Client: The target is a bacterial DUF4160 domain-containing protein: MPTLFRAGPYRFFCYAGDRDEPPHVHVERDDNEIKFWLKPIRLQKNKGFNTIEINRIQKLVEENQRQLLEAWNDFFDIGDT

The starting antibody Fv is: VH: EVQLVQSGPELKKPGASVKVSCKASGYNATIGLLNWVRQAPGQGLEWMGWIYSKTGEITYADDFKGRFVFSLDTSVSTAYLQISSLKAEDTAVYYCERLTRDDNWGQGTLVTVSS VL: DIQVTQSPSSLSASVGDRVTITCITSTDIYNRLNWYQQKPGKVPKLLISGASKLRPGVPSRFSGSGSGTDFTLTISSLQPEDVATYYCLQGGAKLFTFGQGTKVEIK

Predicted structure:
Amino acid sequence: MPTLFRAGPYRFFCYAGDRDEPPHVHVERDDNEIKFWLKPIRLQKNKGFNTIEINRIQKLVEENQRQLLEAWNDFFDIGDT
Amino acid sequence: EVQLVQSGPELKKPGASVKVSCKASGYNATIGLLNWVRQAPGQGLEWMGWIYSKTGEITYADDFKGRFVFSLDTSVSTAYLQISSLKAEDTAVYYCERLTRDDNWGQGTLVTVSS
Amino acid sequence: DIQVTQSPSSLSASVGDRVTITCITSTDIYNRLNWYQQKPGKVPKLLISGASKLRPGVPSRFSGSGSGTDFTLTISSLQPEDVATYYCLQGGAKLFTFGQGTKVEIK
């Protein structure tokens, strides 16, 4: 999946098959991956990140929520969400 | 409704190059996440890679790293597949497809490579 | 790289038979698997997305099931117009991968 946004070592992306889900973002580093809902921001699934990194990533998602929502809408070509 | 319209069939000799186009047309047409898919005669579908029109980011499948080059001209909402140093085994139908939209395939472009 | 093993490579069945086609992935892809139908001389057509979501206009005899690594396309009652090659596509990684296809014929 293409990169929507990068912050430090973290790559933010969407899966093409997730169009019908509520807006969310996947974040990866190395072999670790985490999913956050965007409306409201909430951890959904974590693979491999520890609590310190989860909290750091959650802060990054909170700080960039508007940009990530716009990226979701652009990726799936959604006019209103 | 967005339509993907591909360039016409090509007949080439080994060692030549070819450039297949895929134009997104329609109201507010965008290329989006565009995939290239190959189908040799009588064979299955092969995913070649994607190009993301928003960023220009490209990924190739391993078997398509080298002679295959994706590009964009966003001013005309058109993606391109260029194949250099053509070989007989490159004979195939080449499809473009938008995976982030419902079932949006180009009509295919037959490239025939023969001596 | 995620490997996809689609089986069988071909099958022959009678009209009205239940047909099953499977795809197995080397890595957990959640539900990120599509099923396509390709009739001879036609472009592929998306039947099922997200492992189990039937696309609009697709007959209800088609269904998809599975998650993780094991996925199944089922045709509950094979019809003559279902003669085609069927492909799965995994989309659970940076790369996409088609299964090798299953040719379905009528006896």
């Amino acid at each position: 999946m293409p990169t929507l946004f990068r912050a430090g070592p973290y790559r933010f992306f969407c899966y093409a098959g997730d169009r019908d889900e509520p807006p969310h973002v996947h974040v990866e580093r190395d072999d670790n991956e985490i999913k956050f809902w965007l409306k409201p921001i909430r951890l959904q699934k974590n693979k491999g990140f520890n609590t310190i990194e989860i909290n750091r990533i959650q802060k990054l998602v909170e700080e960039n929520q508007r940009q990530l929502l716009e990226a979701w809408n652009d990726f799936f070509d959604i006019g209103d969400t | 409704e967005v339509q993907l319209v591909q360039s016409g069939p090509e007949l080439k000799k080994p060692g030549a190059s070819v450039k297949v186009s895929c134009k997104a047309s329609g109201y507010n047409a965008t290329i989006g996440l565009l995939n290239w898919v190959r189908q040799a005669p009588g064979q299955g579908l092969e995913w070649m890679g994607w190009i993301y029109s928003k960023t220009g980011e490209i990924t190739y499948a391993d078997d398509f790293k080298g002679r295959f080059v994706f590009s964009l001209d966003t001013s005309v909402s058109t993606a391109y597949l260029q194949i250099s140093s053509l070989k007989a085994e490159d004979t195939a139908v080449y499809y473009c497809e938008r995976l982030t939209r419902d079932d949006n395939w180009g009509q295919g472009t037959l490239v025939t490579v023969s001596s | 790289d995620i490997q996809v093993t689609q089986s069988p490579s071909s099958l022959s069945a009678s009209v009205g038979d239940r047909v099953t086609i499977t795809c197995i992935t080397s890595t957990d892809i959640y539900n990120r698997l599509n099923w396509y139908q390709q009739k001879p001389g036609k472009v592929p057509k998306l039947l099922i997305s997200g492992a189990s979501k039937l696309r609009p206009g697709v007959p209800s005899r088609f269904s998809g099931s599975g998650s993780g690594t094991d996925f199944t396309l089922t045709i509950s009652s094979l019809q003559p117009e279902d003669v085609a090659t069927y492909y799965c596509l995994q989309g659970g990684a940076k790369l996409f991968t088609f299964g090798q296809g299953t040719k379905v014929e009528i006896k």

Consultant: All structures and changes in binding here come from prediction, not measurement.

Client: Numbering sequentially along the heavy chain (HC) and light chain (LC), what does LC R55->Q/K94->S do?

Consultant: It ranks better and becomes the incumbent. LC R55 only grazes target D20, whereas glutamine hydrogen-bonds to target R19, as the HC R101 backbone now does too. LC S94 loses the lysine's backbone hydrogen bond with target M1. Removing a positive charge near target R19 may help, but neither substitution is tested alone.

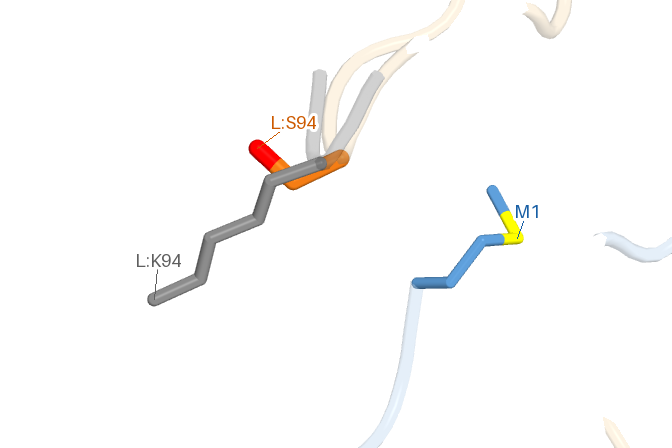
LC K94->S beside target M1, with the old side chain gray, the new one orange and the target blue. Dashes in these pictures mark polar contacts in a single prediction; the description keeps to bonds found in a majority of the models.

Client: What about LC L95->V?

Consultant: It ranks about the same, so the incumbent stays. Neither side chain at this CDR-L3 position keeps contact with the target. A hydrogen bond appears between LC S49 and target D20, without evident benefit.

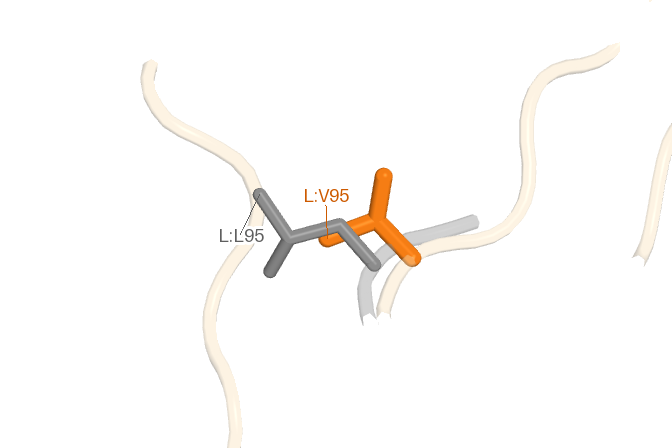
LC L95->V, with no target residue near enough to draw.

Client: How does LC R32->N/Q55->K fare?

Consultant: It is a large predicted loss. In the incumbent, LC R32 in CDR-L1 lies against target Y15 and forms a salt bridge with target D18, while LC Q55 bonds to target R19. The mutant cannot be placed reliably, so its contacts are unknown. Losing the salt bridge and putting lysine near an arginine are both plausible costs.

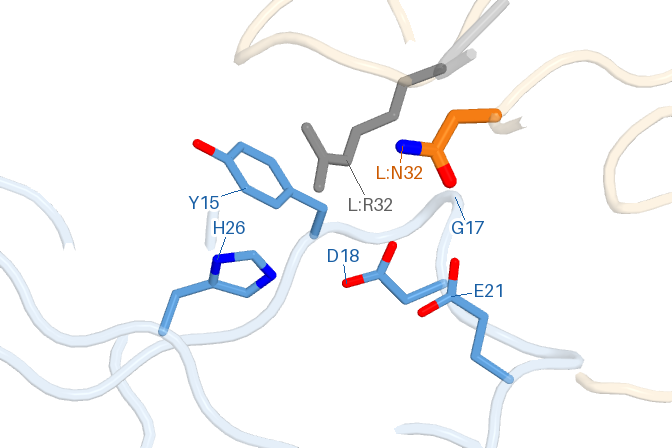
LC R32->N with target Y15, G17, D18, E21 and H26.

Client: And HC T100->I/LC R32->G?

Consultant: This mutant ranks far worse. Isoleucine in CDR-H3 keeps the threonine's contact with target F76 and adds target F75 and R19. Glycine, however, gives up target Y15 and the D18 salt bridge. New hydrogen bonds elsewhere do not compensate. I suspect the missing arginine, though the pairing leaves that open.

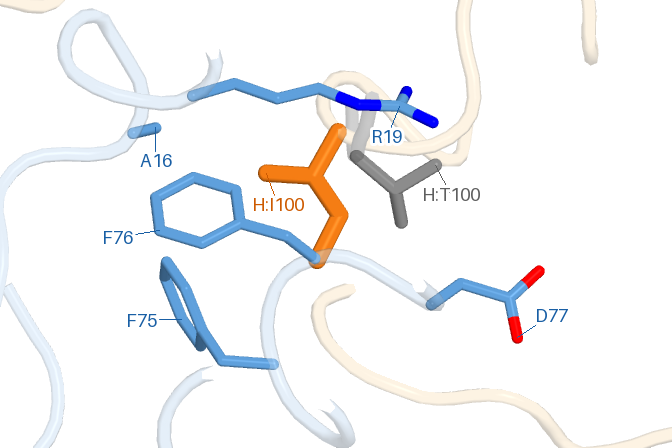
HC T100->I with target A16, R19, F75, F76 and D77.

Client: What happens with LC R32->W alone?

Consultant: It is predicted to impair binding severely. Tryptophan covers target Y15, G17 and D18, but a hydrogen bond replaces the salt bridge, and HC T100 loses target F76. This single substitution suggests that bulk and hydrogen bonding cannot stand in for a positive charge beside target D18.

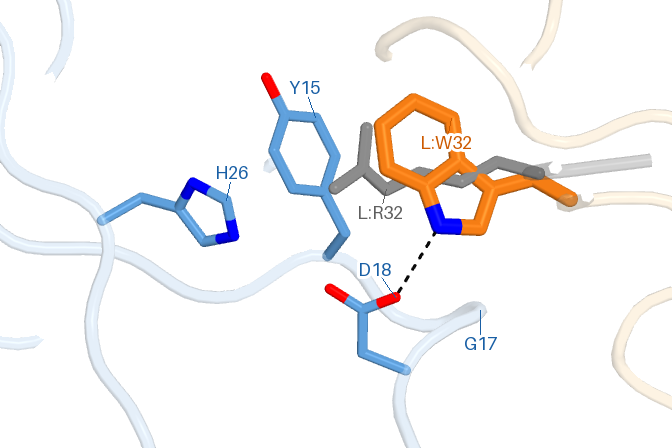
LC R32->W with target Y15, G17, D18 and H26.

Client: What of HC D102->G/LC S94->G?

Consultant: The pair is predicted to be tolerated, with no gain, and is not kept. HC D102 only brushes target R19, and glycine there has no lasting contact. LC position 94 stays at the fringe of target M1. Both side chains seem to contribute little, and losing the HC R101 backbone bond to target R19 has no apparent net cost.

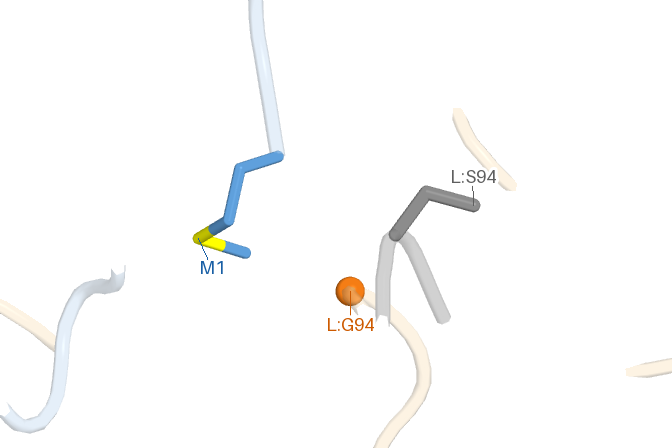
LC S94->G beside target M1.

Client: How does LC G91->L compare?

Consultant: It is a predicted gain and is carried forward. Glycine in CDR-L3 hardly reaches target Y15, while leucine rests against target G17. LC R32 also settles against target G17 and D18, and LC S49 hydrogen-bonds to target D20. Leucine probably fills space beside a target residue that has no side chain, tightening the fit around that loop.

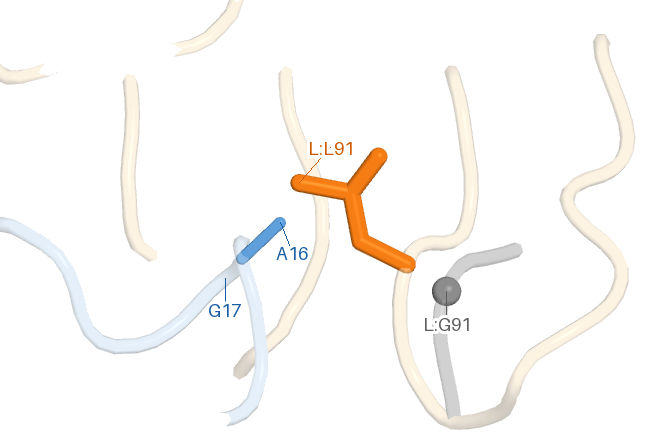
LC G91->L with target A16 and G17.

Client: What does HC Y52->T/R101->Y give?

Consultant: It is computed to be unfavorable. HC Y52 in CDR-H2 spans target P2 and F75, but threonine reaches only the latter. LC S94 and F96 also lose their hold on target M1. HC Y101 preserves the arginine's contacts with target R19, F76 and I78, so looser packing at the target's N-terminus is a likely cause, although the lost charge could matter too.

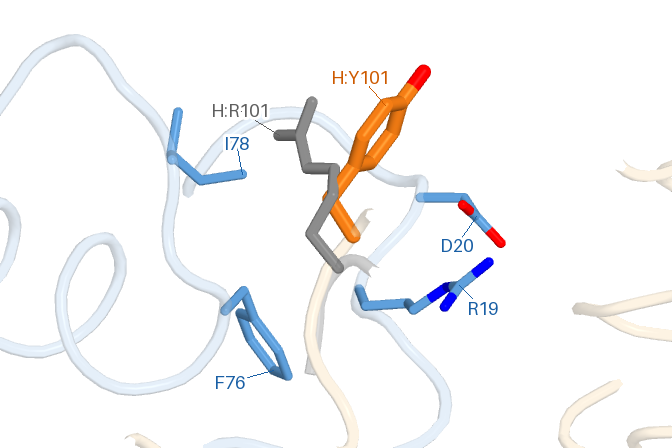
HC R101->Y with target R19, D20, F76 and I78.

Client: And HC D103->E/LC R32->H?

Consultant: That ranks worse. HC D103 has only a marginal contact with target R19 to lose. Histidine keeps target Y15 but lets go of target G17 and D18, salt bridge included. Being shorter and mostly neutral, it is probably another poor replacement for this arginine.

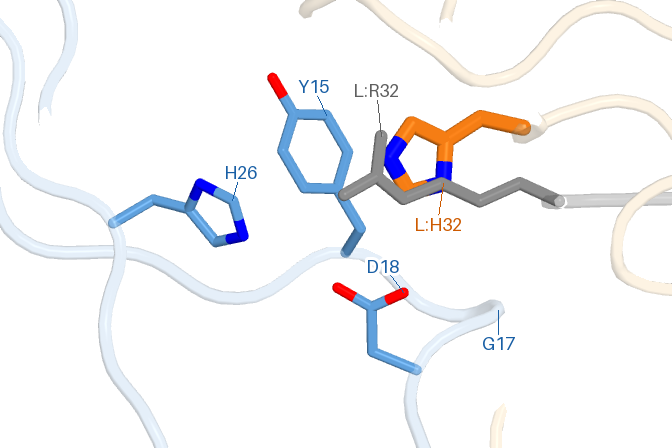
LC R32->H with target Y15, G17, D18 and H26.

Client: How about HC R98->K/LC L91->F?

Consultant: The combination is predicted to be damaging. Lysine in CDR-H3 retains the salt bridge to target D77 but not the arginine's close packing. Phenylalanine meets target M1 and Y15 instead of G17, and HC R101 loses target F76 and I78. Either substitution could disturb the fit, despite preserving charge or hydrophobicity.

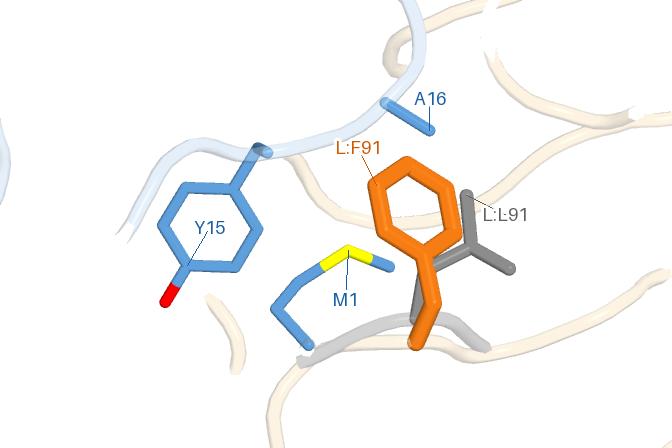
LC L91->F with target M1, Y15 and A16, the old binder overlaid on the new pose.

Client: What comes of HC T30->K/G32->R?

Consultant: It is predicted to improve binding and becomes the incumbent. Where glycine in CDR-H1 offers no stable contact, arginine lies along target D74 and D77, forms salt bridges with them and hydrogen-bonds to the D74 backbone. HC K30 loses the threonine's faint touch on target D77. The contacts point to the arginine, but lysine may add longer-range attraction to this acidic patch, and no mutant separates them.

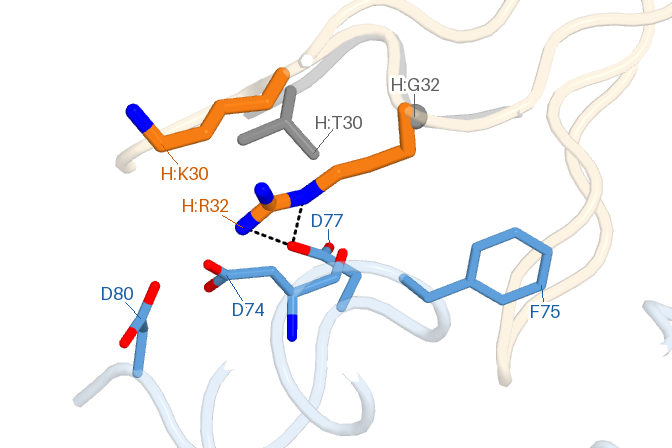
HC T30->K/G32->R with target D74, F75, D77 and D80.

Client: What about HC D103->N/LC K53->T?

Consultant: The ranking is essentially unchanged, and the incumbent stands. Asparagine skims target R19 as aspartate does, and threonine in CDR-L2 sits against target D20 as lysine does. Some packing is lost, between HC L33 and target P2 and between LC R32 and target D18, but neither removed charge seems essential.

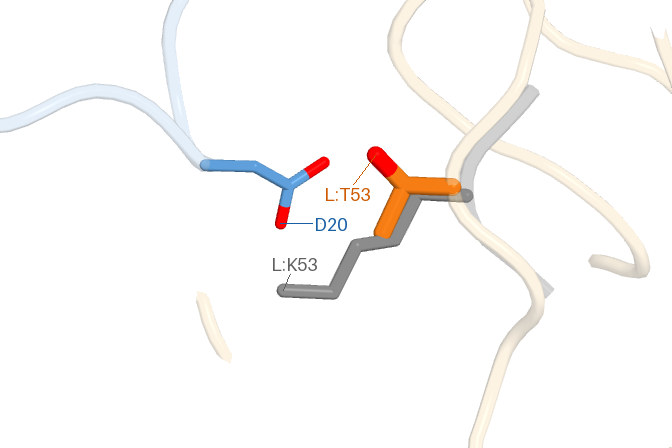
LC K53->T beside target D20.

Client: How does HC R32->Y/LC L91->N do?

Consultant: It ranks far worse. Tyrosine still lies against target D74 and D77 and hydrogen-bonds to the latter, but cannot form salt bridges. Asparagine only grazes target A16 and G17, giving up the leucine's packing. HC R98 and R101 also loosen from target D77 and I78. Charge and shape probably both suffer, in unknown shares.

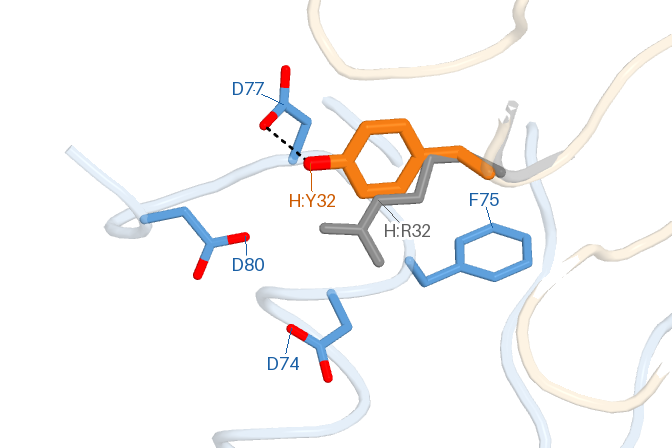
HC R32->Y with target D74, F75, D77 and D80.

Client: And HC L33->D/LC K53->E?

Consultant: A large loss is predicted. HC L33 touches the nonpolar rings of target P2 and F75, while aspartate keeps only F75. Glutamate largely withdraws from target D20, and the salt bridge from HC K54 to target D74 disappears. Burying a carboxylate in a hydrophobic patch and placing another near an aspartate could each be costly.

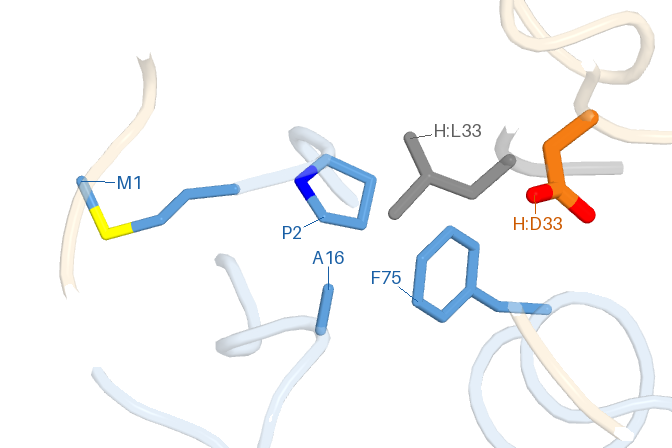
HC L33->D with target M1, P2, A16 and F75.

Client: What does LC K53->T do by itself?

Consultant: It is computed to be neutral and is not adopted. Threonine and lysine both rest against target D20, and no other contact changes. This position apparently does not need a positive charge.

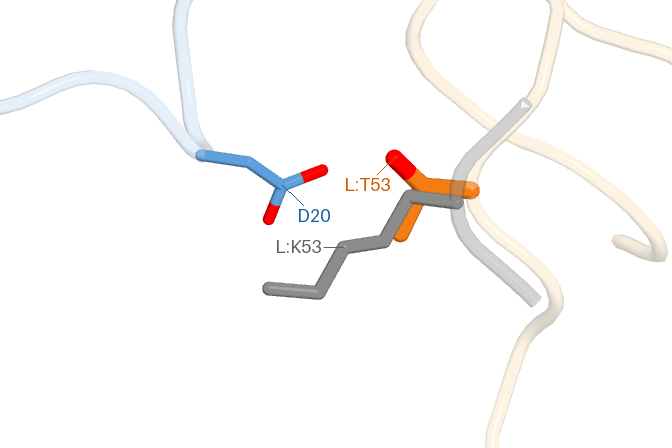
LC K53->T with target D20.

Client: How about LC S94->Y/F96->Y?

Consultant: This mutant ranks worse. LC Y94 trades the serine's hydrogen bond to the target M1 backbone for packing, while LC Y96 scarcely reaches the methionine that phenylalanine lies against. HC E57 also loses target P2. The extra bulk or the added hydroxyl may fit poorly around the target's N-terminus.

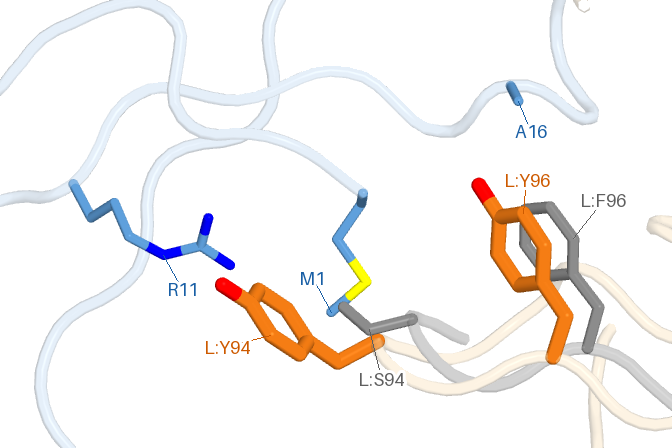
LC S94->Y/F96->Y with target M1, R11 and A16.

Client: Which design is best overall?

Consultant: The one carrying HC T30->K/G32->R and LC R55->Q/G91->L/K94->S, which ranks far better than the start and has a confidently modelled interface: VH: EVQLVQSGPELKKPGASVKVSCKASGYNAKIRLLNWVRQAPGQGLEWMGWIYSKTGEITYADDFKGRFVFSLDTSVSTAYLQISSLKAEDTAVYYCERLTRDDNWGQGTLVTVSS VL: DIQVTQSPSSLSASVGDRVTITCITSTDIYNRLNWYQQKPGKVPKLLISGASKLQPGVPSRFSGSGSGTDFTLTISSLQPEDVATYYCLQLGASLFTFGQGTKVEIK

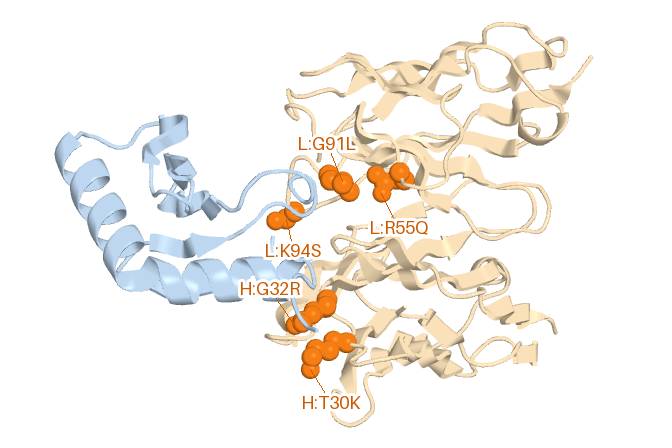
The final complex, with the target pale blue, the binder pale orange and the side chains that differ from the start as orange spheres.

Client: What does this target want from a binder?

Consultant: The predictions favor arginines that both pack and pair with its aspartates: LC R32 at target D18, the best-supported case, HC R32 at target D74 and D77, and HC R98 at target D77. They also favor leucine at LC 91 against target G17, and nonpolar or aromatic side chains at HC L33, W50 and Y52 and LC F96 around target M1, P2 and F75, though HC W50 is never varied. Target R19 is met by neutral hydrogen-bonding partners, LC Q55 and the CDR-H3 backbone.

There appears to be some freedom at LC 53 and 95 and HC 102 and 103. Avoid neutral replacements for the salt-bridging arginines. On the weaker evidence of paired substitutions, also avoid acids beside the hydrophobic patch or target D20, aromatic or polar replacements for LC L91, a smaller residue at HC 52, and tyrosines at LC 94 and 96.